The starting design is an antibody Fv directed at a RelE/StbE family mRNA interferase toxin from Mergibacter septicus, part of a type II toxin-antitoxin system.

Target sequence: MKNESNKVQNYVLSKRFKKDITNLSKSHPEILISKRFTEVFNLLINGKPLPEIYKDHALSGNMQGIRDCHIYNDLILLYEIKEDVISFIRLGSHSELFD

Starting design: VH: QVQLQQSGADLVRPGASVKLSCTASGFTFTRAYIHWVKQRPEQGLEWIGRINPKNGNTKYAPKFQDKATLTADTSSNTAYLQLSSLTSEDTAVYYCGRDDDEISWGQGTTLTVSS VL: DIVMTQSQKLMSTSVGDRVSITCKASQISFFLLAWYQQKPGQSPKPLIYLTRERATGVPDRFTGSGSGTDFTLTINNVQSDDLADYFCLQDLFGSLTFGAGTKLELK

Predicted complex (target, then binder):
Amino acid sequence: MKNESNKVQNYVLSKRFKKDITNLSKSHPEILISKRFTEVFNLLINGKPLPEIYKDHALSGNMQGIRDCHIYNDLILLYEIKEDVISFIRLGSHSELFD
Amino acid sequence: QVQLQQSGADLVRPGASVKLSCTASGFTFTRAYIHWVKQRPEQGLEWIGRINPKNGNTKYAPKFQDKATLTADTSSNTAYLQLSSLTSEDTAVYYCGRDDDEISWGQGTTLTVSS
Amino acid sequence: DIVMTQSQKLMSTSVGDRVSITCKASQISFFLLAWYQQKPGQSPKPLIYLTRERATGVPDRFTGSGSGTDFTLTINNVQSDDLADYFCLQDLFGSLTFGAGTKLELK
């Protein structure tokens, strides 16, 4: 099986995501340059599959169309891919995003 | 409407100390870091350090750790940069900057150290 | 420590041109890069934050882009008022790291 892509996908940041990333840059800036963080975003922006350690999966129900991946156990990225554009929606802990 | 008003130009002797000020208006003073940077003629910007006005915590670039002292006075919404043991290398324009989503800079203070 | 490299010290251009100013970061960061404009005798003015987000009041002819460690500020339809120094900047661990700057001049 082959999922080869060398194309850079367009991405957009939601208003909430901009706030999430800004808050993270002030509270835990070491995460933003960590291997897992940079790998997840690099792979997604280049249209490549995420390794299984990131637990990437589609959400259902009222969040249909949105994907959830775990950069760390307590750091979740919510994103959506439509027509070759990645929308980065939220970044935060499980309780921040779902409670 | 965010404004940072810096103290006026200063001329000082080598070996002296100086205290530059940066007064904030149009935002909550304690909500953002205040940075200080140095710019000598024909040179880029050098980061000196920053202060969190809420708790007084500071961080300095290694080059400035023994040169600069940052303080903040929340009652007057003013941040201060004190420079000690001045030499001609300290002649520069000094900027303060409020760090929120983007950095808003003051107008700069020219410091001249003249023997 | 992060090093920000602007290999172009001086760029000559004409009004109406499209100009691209580059910045290379020593570490991968997709979201930490900002661009600032500085005119002679003035303080730096924010242009771009979070790599591609325009600061308030910045016209859309200024665009930021980048991936990995390579970042670009593009100025479309250059105006005489755009002749200035341009710095890339990263805010990490509560400290600022600046590029050395790129001067944009006429001709």
């Amino acid at each position: 099986m082959k999922n080869e892509s060398n194309k850079v996908q367009n991405y957009v940041l939601s208003k909430r995501f901009k706030k999430d990333i800004t808050n993270l840059s002030k509270s835990h800036p070491e995460i933003l340059i960590s291997k897992r963080f940079t790998e997840v975003f690099n792979l997604l922006i280049n249209g490549k599959p995420l390794p299984e350690i990131y637990k990437d999966h589609a959400l259902s129900g009222n969040m249909q169309g949105i994907r959830d991946c775990h950069i760390y156990n307590d750091l979740i990225l919510l994103y959506e891919i439509k027509e070759d554009v990645i929308s980065f929606i939220r970044l935060g802990s499980h309780s921040e995003l779902f409670d | 409407q965010v404004q940072l008003q810096q103290s006026g130009a200063d001329l000082v002797r080598p070996g002296a100390s100086v205290k530059l000020s940066c007064t904030a208006s149009g935002f909550t003073f304690t909500r953002a870091y205040i940075h200080w940077v140095k710019q000598r003629p024909e040179q880029g910007l050098e980061w000196i350090g920053r202060i969190n006005p809420k708790n007084g915590n500071t961080k300095y670039a290694p080059k400035f750790q023994d040169k600069a002292t940052l303080t903040a006075d929340t009652s007057s919404n003013t941040a201060y940069l004190q420079l000690s043991s001045l030499t001609s290398e300290d002649t520069a324009v000094y900027y303060c900057g409020r760090d929120d989503d983007e950095i808003s800079w003051g107008q700069g203070t020219t410091l001249t150290v003249s023997s | 420590d992060i090093v920000m490299t602007q290999s172009q010290k001086l760029m000559s251009t004409s009004v109406g041109d499209r100009v691209s100013i580059t910045c290379k970061a020593s570490q991968i960061s997709f979201f930490l890069l900002a661009w600032y404009q500085q005119k002679p005798g003035q303080s730096p003015k924010p242009l771009i934050y979070l790599t591609r987000e325009r600061a308030t009041g910045v016209p859309d002819r200024f665009t930021g882009s980048g991936s990995g460690t390579d970042f670009t500020l593009t100025i479309n339809n250059v105006q005489s008022d755009d002749l200035a120094d341009y710095f890339c900047l990263q805010d990490l661990f509560g400290s600022l790291t600046f590029g050395a700057g790129t001067k944009l001049e006429l001709k």

Heavy- and light-chain residues carry the prefixes H: and L:, target residues carry none, and numbering runs sequentially along each chain. All structures and binding changes here come from a computational model, not from measurement.

The design sits mostly on its light chain. In CDR-L1, L:I28, L:F30, L:F31 and L:L32 cover a largely hydrophobic helical surface that includes F17, I21, L32, F37, T38, F41 and I45. In CDR-L2, L:L50 lies against K18 and I21, L:R52 hydrogen-bonds to the strand backbone at Y11, and L:E53 forms a salt bridge with K18. CDR-L3 rests around P29 and I33, while H:D99 pairs with K26.

The first variant, L:R52T/L:E53Q/L:F93L, is predicted to bind more weakly than the start. It removes the arginine that holds Y11, the charge facing K18, and the ring over P29, E30 and I33. The model cannot place it reliably, so the new contacts are unknown, and the start remains the running best.

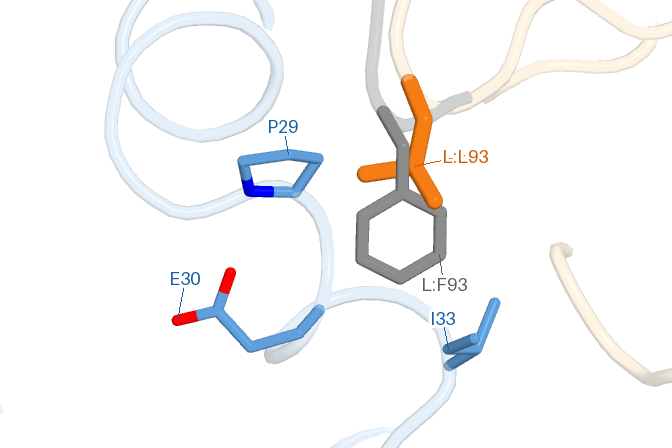
L:F93L beside P29, E30 and I33, with the old side chain gray, the new one orange and target residues blue. Only one of the repeated predictions is pictured each time, with dashes for its possible hydrogen bonds; the text follows the consensus of the predictions, so the two can differ.

H:D101E/L:S95P is expected to be a much stronger binder. In CDR-H3, the longer glutamate settles against T22, which the aspartate only grazed. Position L:95 makes no lasting target contact either way, though proline may stiffen CDR-L3. Nearby, H:D100 gains a salt bridge with K26, and L:F93 trades its old partners for S25 and K26. Either mutation could drive this rearrangement, and both are carried forward.

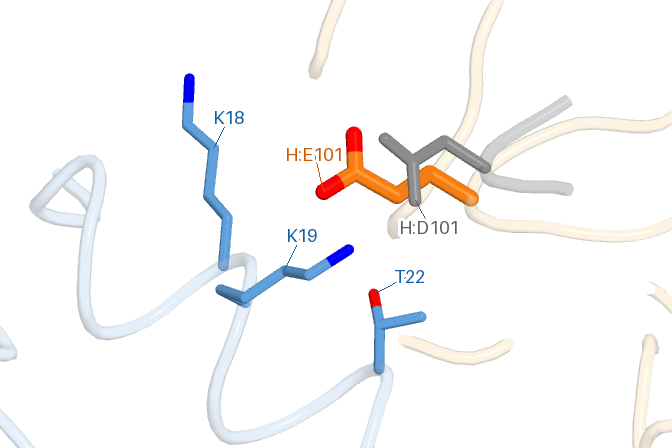
H:D101E with target residues K18, K19 and T22.

With H:R31K/L:E53Q, predicted binding is far weaker than for the running best. The CDR-H1 arginine only brushed K26, and the lysine has no stable partner. L:Q53 still lies against L13 and K18, but a neutral hydrogen bond replaces the salt bridge. The lost charge pairing is the likelier cause, although it is not tested alone.

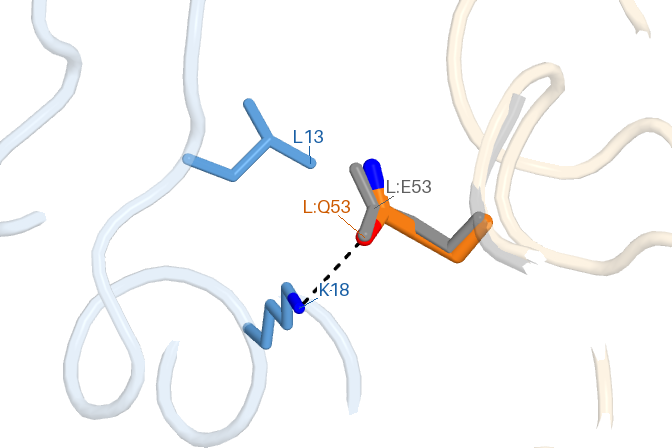
L:E53Q alongside L13 and K18.

L:I28L/L:L92F is expected to hurt. Leucine at L:28 gives up the contact with T38, and the bulkier ring at L:92 moves from P29 and I33 to S25 and L32. The H:D100 salt bridge and the contact between L:L50 and I21 also disappear. Hydrophobic swaps can evidently disturb neighbours by changing shape.

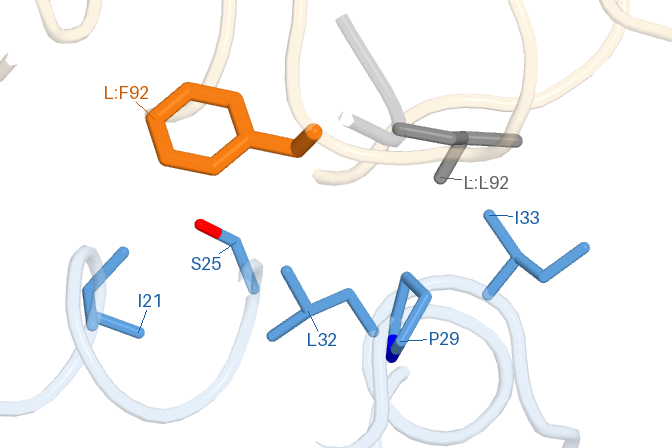
L:L92F among I21, S25, P29, L32 and I33.

L:Y49W/L:T51I is predicted to improve binding. At framework position L:49, tryptophan lies against K18, which tyrosine scarcely reached. A broad ring suits the long hydrocarbon stem of lysine, and that may explain the gain. L:I51 in CDR-L2 only skims Y11, as threonine did. The pair joins the running best.

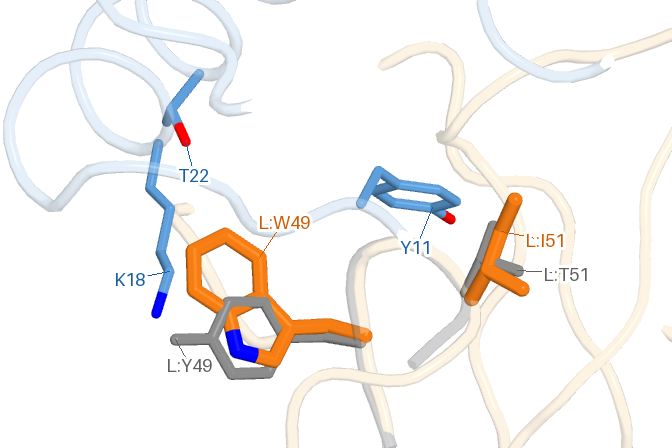
L:Y49W and L:T51I near Y11, K18 and T22.

L:S29V/L:E53Q is predicted to bind much more weakly. The CDR-L1 serine had only a glancing contact with I33, whereas the glutamate paired with K18. Neutralizing L:53 is again a suspect, but no dependable pose emerges to show what either new side chain does.

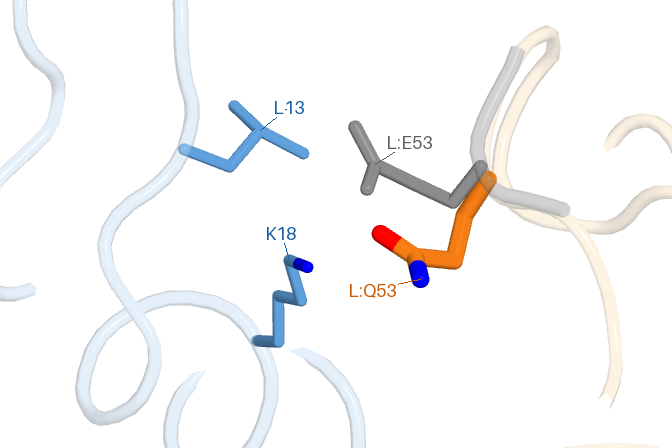
L:E53Q with L13 and K18, the variant overlaid on the earlier design's pose.

For L:F30D/L:F31N/L:R52N, the prediction is a much weaker binder. In the running best, L:F30 covers F41 and I45, and L:F31 nestles among Y11, L13, F17, I21, F37, F41 and F88. L:R52 hydrogen-bonds to N10 and the Y11 backbone. The variant's placement is uncertain, but small polar groups would be poor substitutes for rings on such an oily surface.

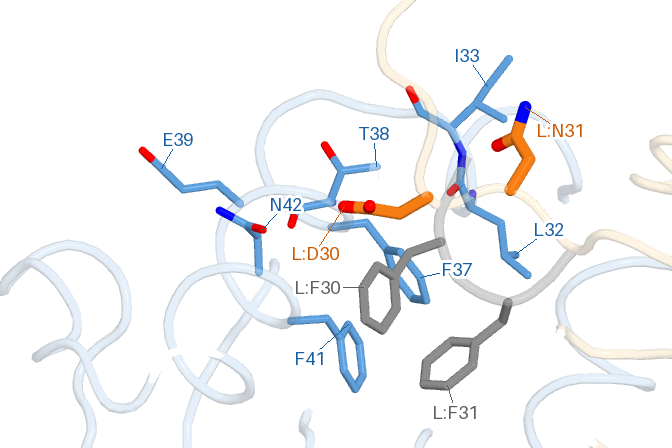
L:F31N and L:F30D near L32, I33, F37, T38, F41 and N42, the variant overlaid on the earlier design's pose.

L:S29W/L:F30Y/L:Q90I is predicted to bind more tightly. Tryptophan spreads over L32 and I33, where serine offered almost nothing. L:Y30 keeps a ring on F41 and I45 and adds a hydrogen bond to N42, while L:I90 in CDR-L3 has no lasting target contact. L:Q27 gains a hydrogen bond to the I33 backbone, L:L32 reaches I21, and L:F93 reaches T22. These gains appear to outweigh the loss of the H:Y33 and H:D100 bonds to K26 and the H:E101 contact with T22. All three mutations are carried forward.

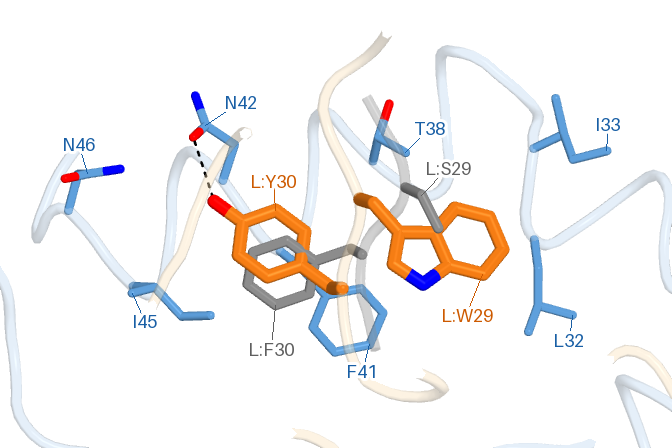
L:F30Y and L:S29W with L32, I33, T38, F41, N42, I45 and N46.

L:Y30S/L:R52T/L:E53Q is expected to impair binding severely. Serine is too short to cover F41 and I45, threonine loses the hold on Y11, and glutamine again reduces the K18 salt bridge to a hydrogen bond. The backbones of L:W29 and L:G68 pick up hydrogen bonds to N42, apparently too little to compensate.

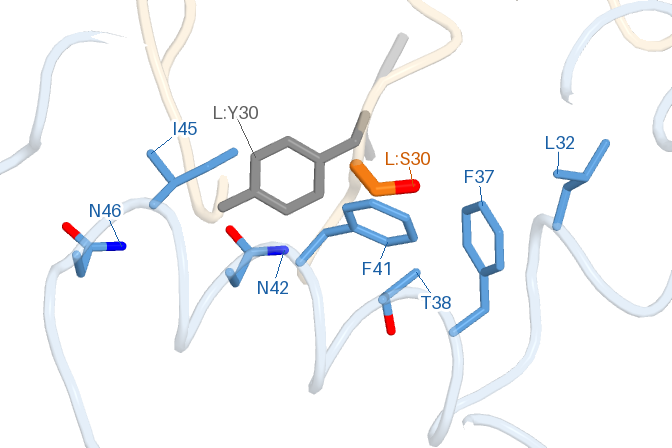
L:Y30S facing L32, F37, T38, F41, N42, I45 and N46.

L:Y30F/L:F31Y/L:F93I is expected to be a weaker binder. L:F30 keeps F41 and I45 but cannot hydrogen-bond to N42. In a shifted pose, L:Y31 retains F37 and F41 but leaves the rest of its pocket, hydrogen-bonding to T38 and the L32 backbone. L:I93 lies on L32 and I33 instead of T22, S25 and K26. One reading is that a hydroxyl suits L:30, beside a polar partner, but draws L:31 out of its nonpolar site.

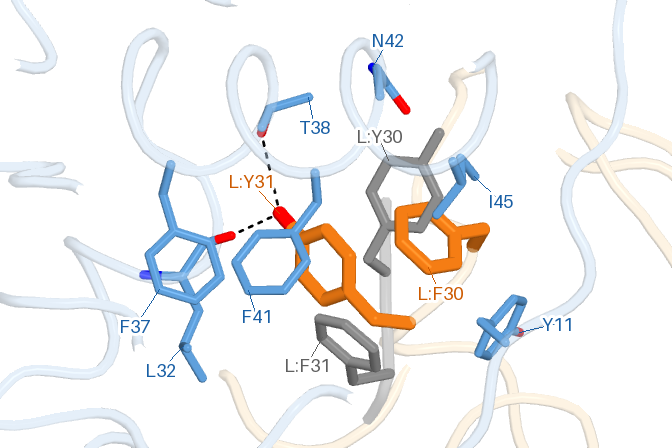
L:F31Y and L:Y30F with Y11, L32, F37, T38, F41, N42 and I45.

L:W49Y/L:E53Q is predicted to impair binding greatly. Both residues at L:49 make only light contact with K18 here, but L:Q53 loses the salt bridge and merely grazes Y11. The pose shifts, and CDR-L1 loses its hydrogen bonds to I33 and N42 and the contact between L:W29 and L32. The pairing with K18 may therefore help position the whole light chain.

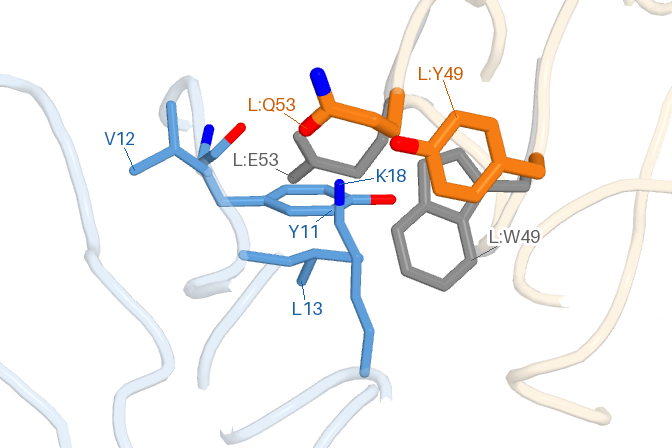
L:E53Q and L:W49Y near Y11, V12, L13 and K18, the old binder overlaid on the new pose.

L:Y30S/L:W49Y is also expected to hurt. Serine again uncovers F41 and I45 while backbone groups take over bonding to N42, and L:Y49 loses even the faint contacts tryptophan had with K18 and T22. The drop is smaller than when either mutation accompanied L:E53Q, which is consistent with the glutamate mattering.

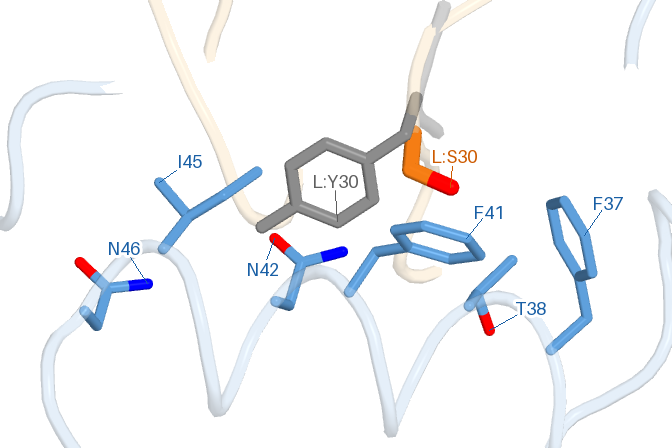
L:Y30S with F37, T38, F41, N42, I45 and N46.

Predicted binding is much weaker with L:F31I/L:L32E. Isoleucine still meets F17, I21 and F37 but no longer reaches Y11, L13, F41 or F88. Glutamate at L:32 gives up leucine's snug contact with I21 and the target's L32. An underfilled pocket and a charge beside nonpolar residues could both contribute.

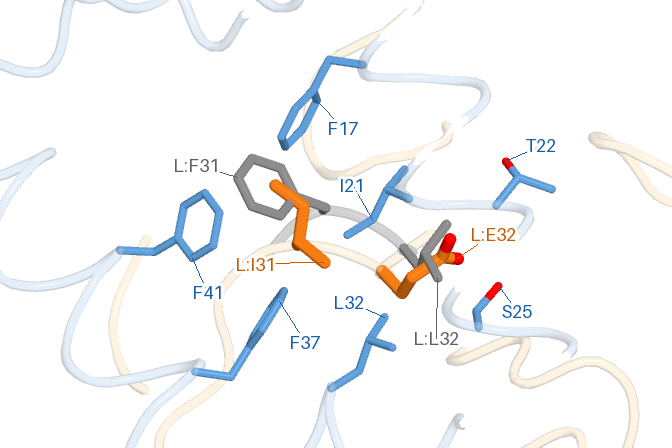
L:F31I and L:L32E among F17, I21, T22, S25, L32, F37 and F41.

L:L50S/L:E53Y is expected to be a far weaker binder. Both positions let go of K18: serine loses leucine's contact with it, and tyrosine only skims Y11, V12 and L13. L:F31 also slips away from Y11 and F88, suggesting that CDR-L2 helps keep that ring seated.

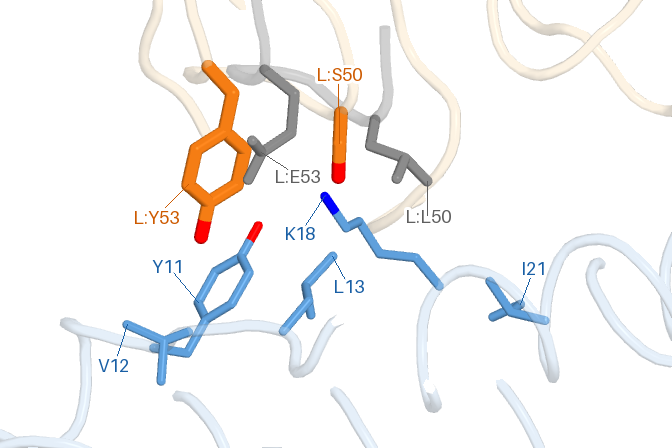
L:E53Y and L:L50S beside Y11, V12, L13, K18 and I21.

L:F31R/L:I51V is predicted to bind far more weakly, and the model finds no trustworthy pose for it. L:I51 had little contact to lose. The more plausible cause is arginine, which puts a charge where phenylalanine filled a hydrophobic pocket.

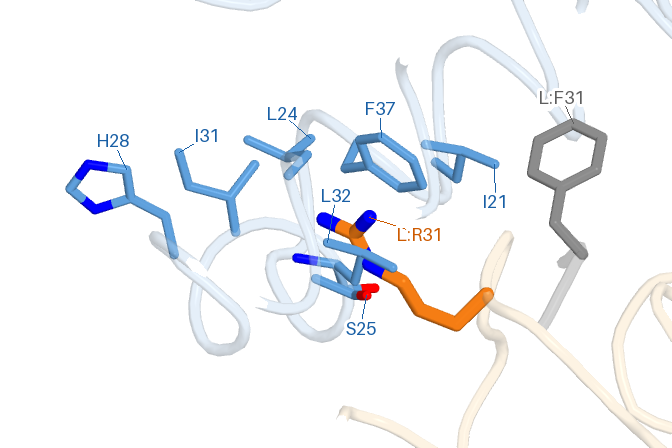
L:F31R near I21, L24, S25, H28, I31, L32 and F37, the variant overlaid on the earlier design's pose.

L:Y30S/L:E53Q/L:D91R is expected to hurt badly. It removes the ring over F41 and I45 and the charge opposite K18, and reverses a CDR-L3 charge that had no stable target partner. Without a reliable pose, contacts cannot show how the loss is shared.

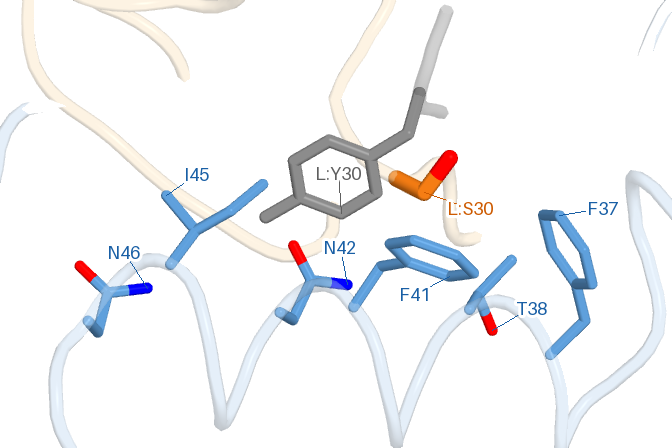
L:Y30S next to F37, T38, F41, N42, I45 and N46.

The best design overall carries H:D101E/L:S29W/L:F30Y/L:Y49W/L:T51I/L:Q90I/L:S95P. It has a confidently modelled interface and is predicted to bind much more tightly than the start.

Final design: VH: QVQLQQSGADLVRPGASVKLSCTASGFTFTRAYIHWVKQRPEQGLEWIGRINPKNGNTKYAPKFQDKATLTADTSSNTAYLQLSSLTSEDTAVYYCGRDDEEISWGQGTTLTVSS VL: DIVMTQSQKLMSTSVGDRVSITCKASQIWYFLLAWYQQKPGQSPKPLIWLIRERATGVPDRFTGSGSGTDFTLTINNVQSDDLADYFCLIDLFGPLTFGAGTKLELK

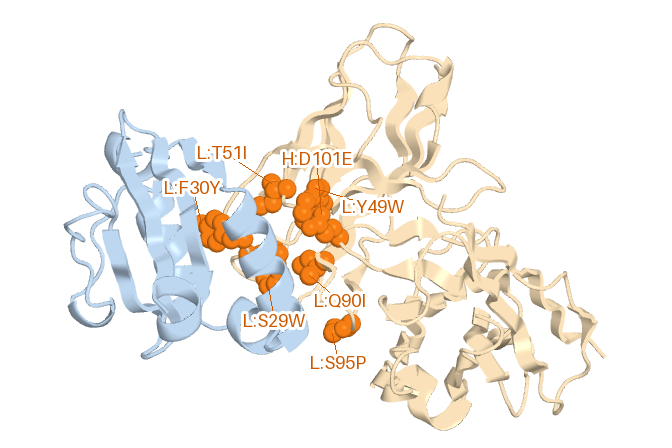
The whole final complex, with the target pale blue, the binder pale orange and side chains that differ from the start as orange spheres.

For this target, the predictions favor a hydrophobic CDR-L1 with polar anchors around it, although every mutation was judged in combination with others. They favor phenylalanine at L:31 in the pocket around F17, I21, F37 and F41, tyrosine at L:30 to cover F41 and I45 while bonding to N42, and tryptophan and leucine at L:29 and L:32 over the target's L32, I33 and I21. K18 is best met by glutamate at L:53, supported by leucine at L:50 and tryptophan at L:49, with arginine at L:52 holding the Y11 backbone. Leucine at L:92 and phenylalanine at L:93 cover the stretch from T22 to I33. H:E101 and L:P95 are worth keeping together, though final contacts do not explain their large predicted gain. The predictions argue against shrinking or charging the hydrophobic CDR-L1 residues, adding a hydroxyl at L:31, or removing the negative charge that faces K18.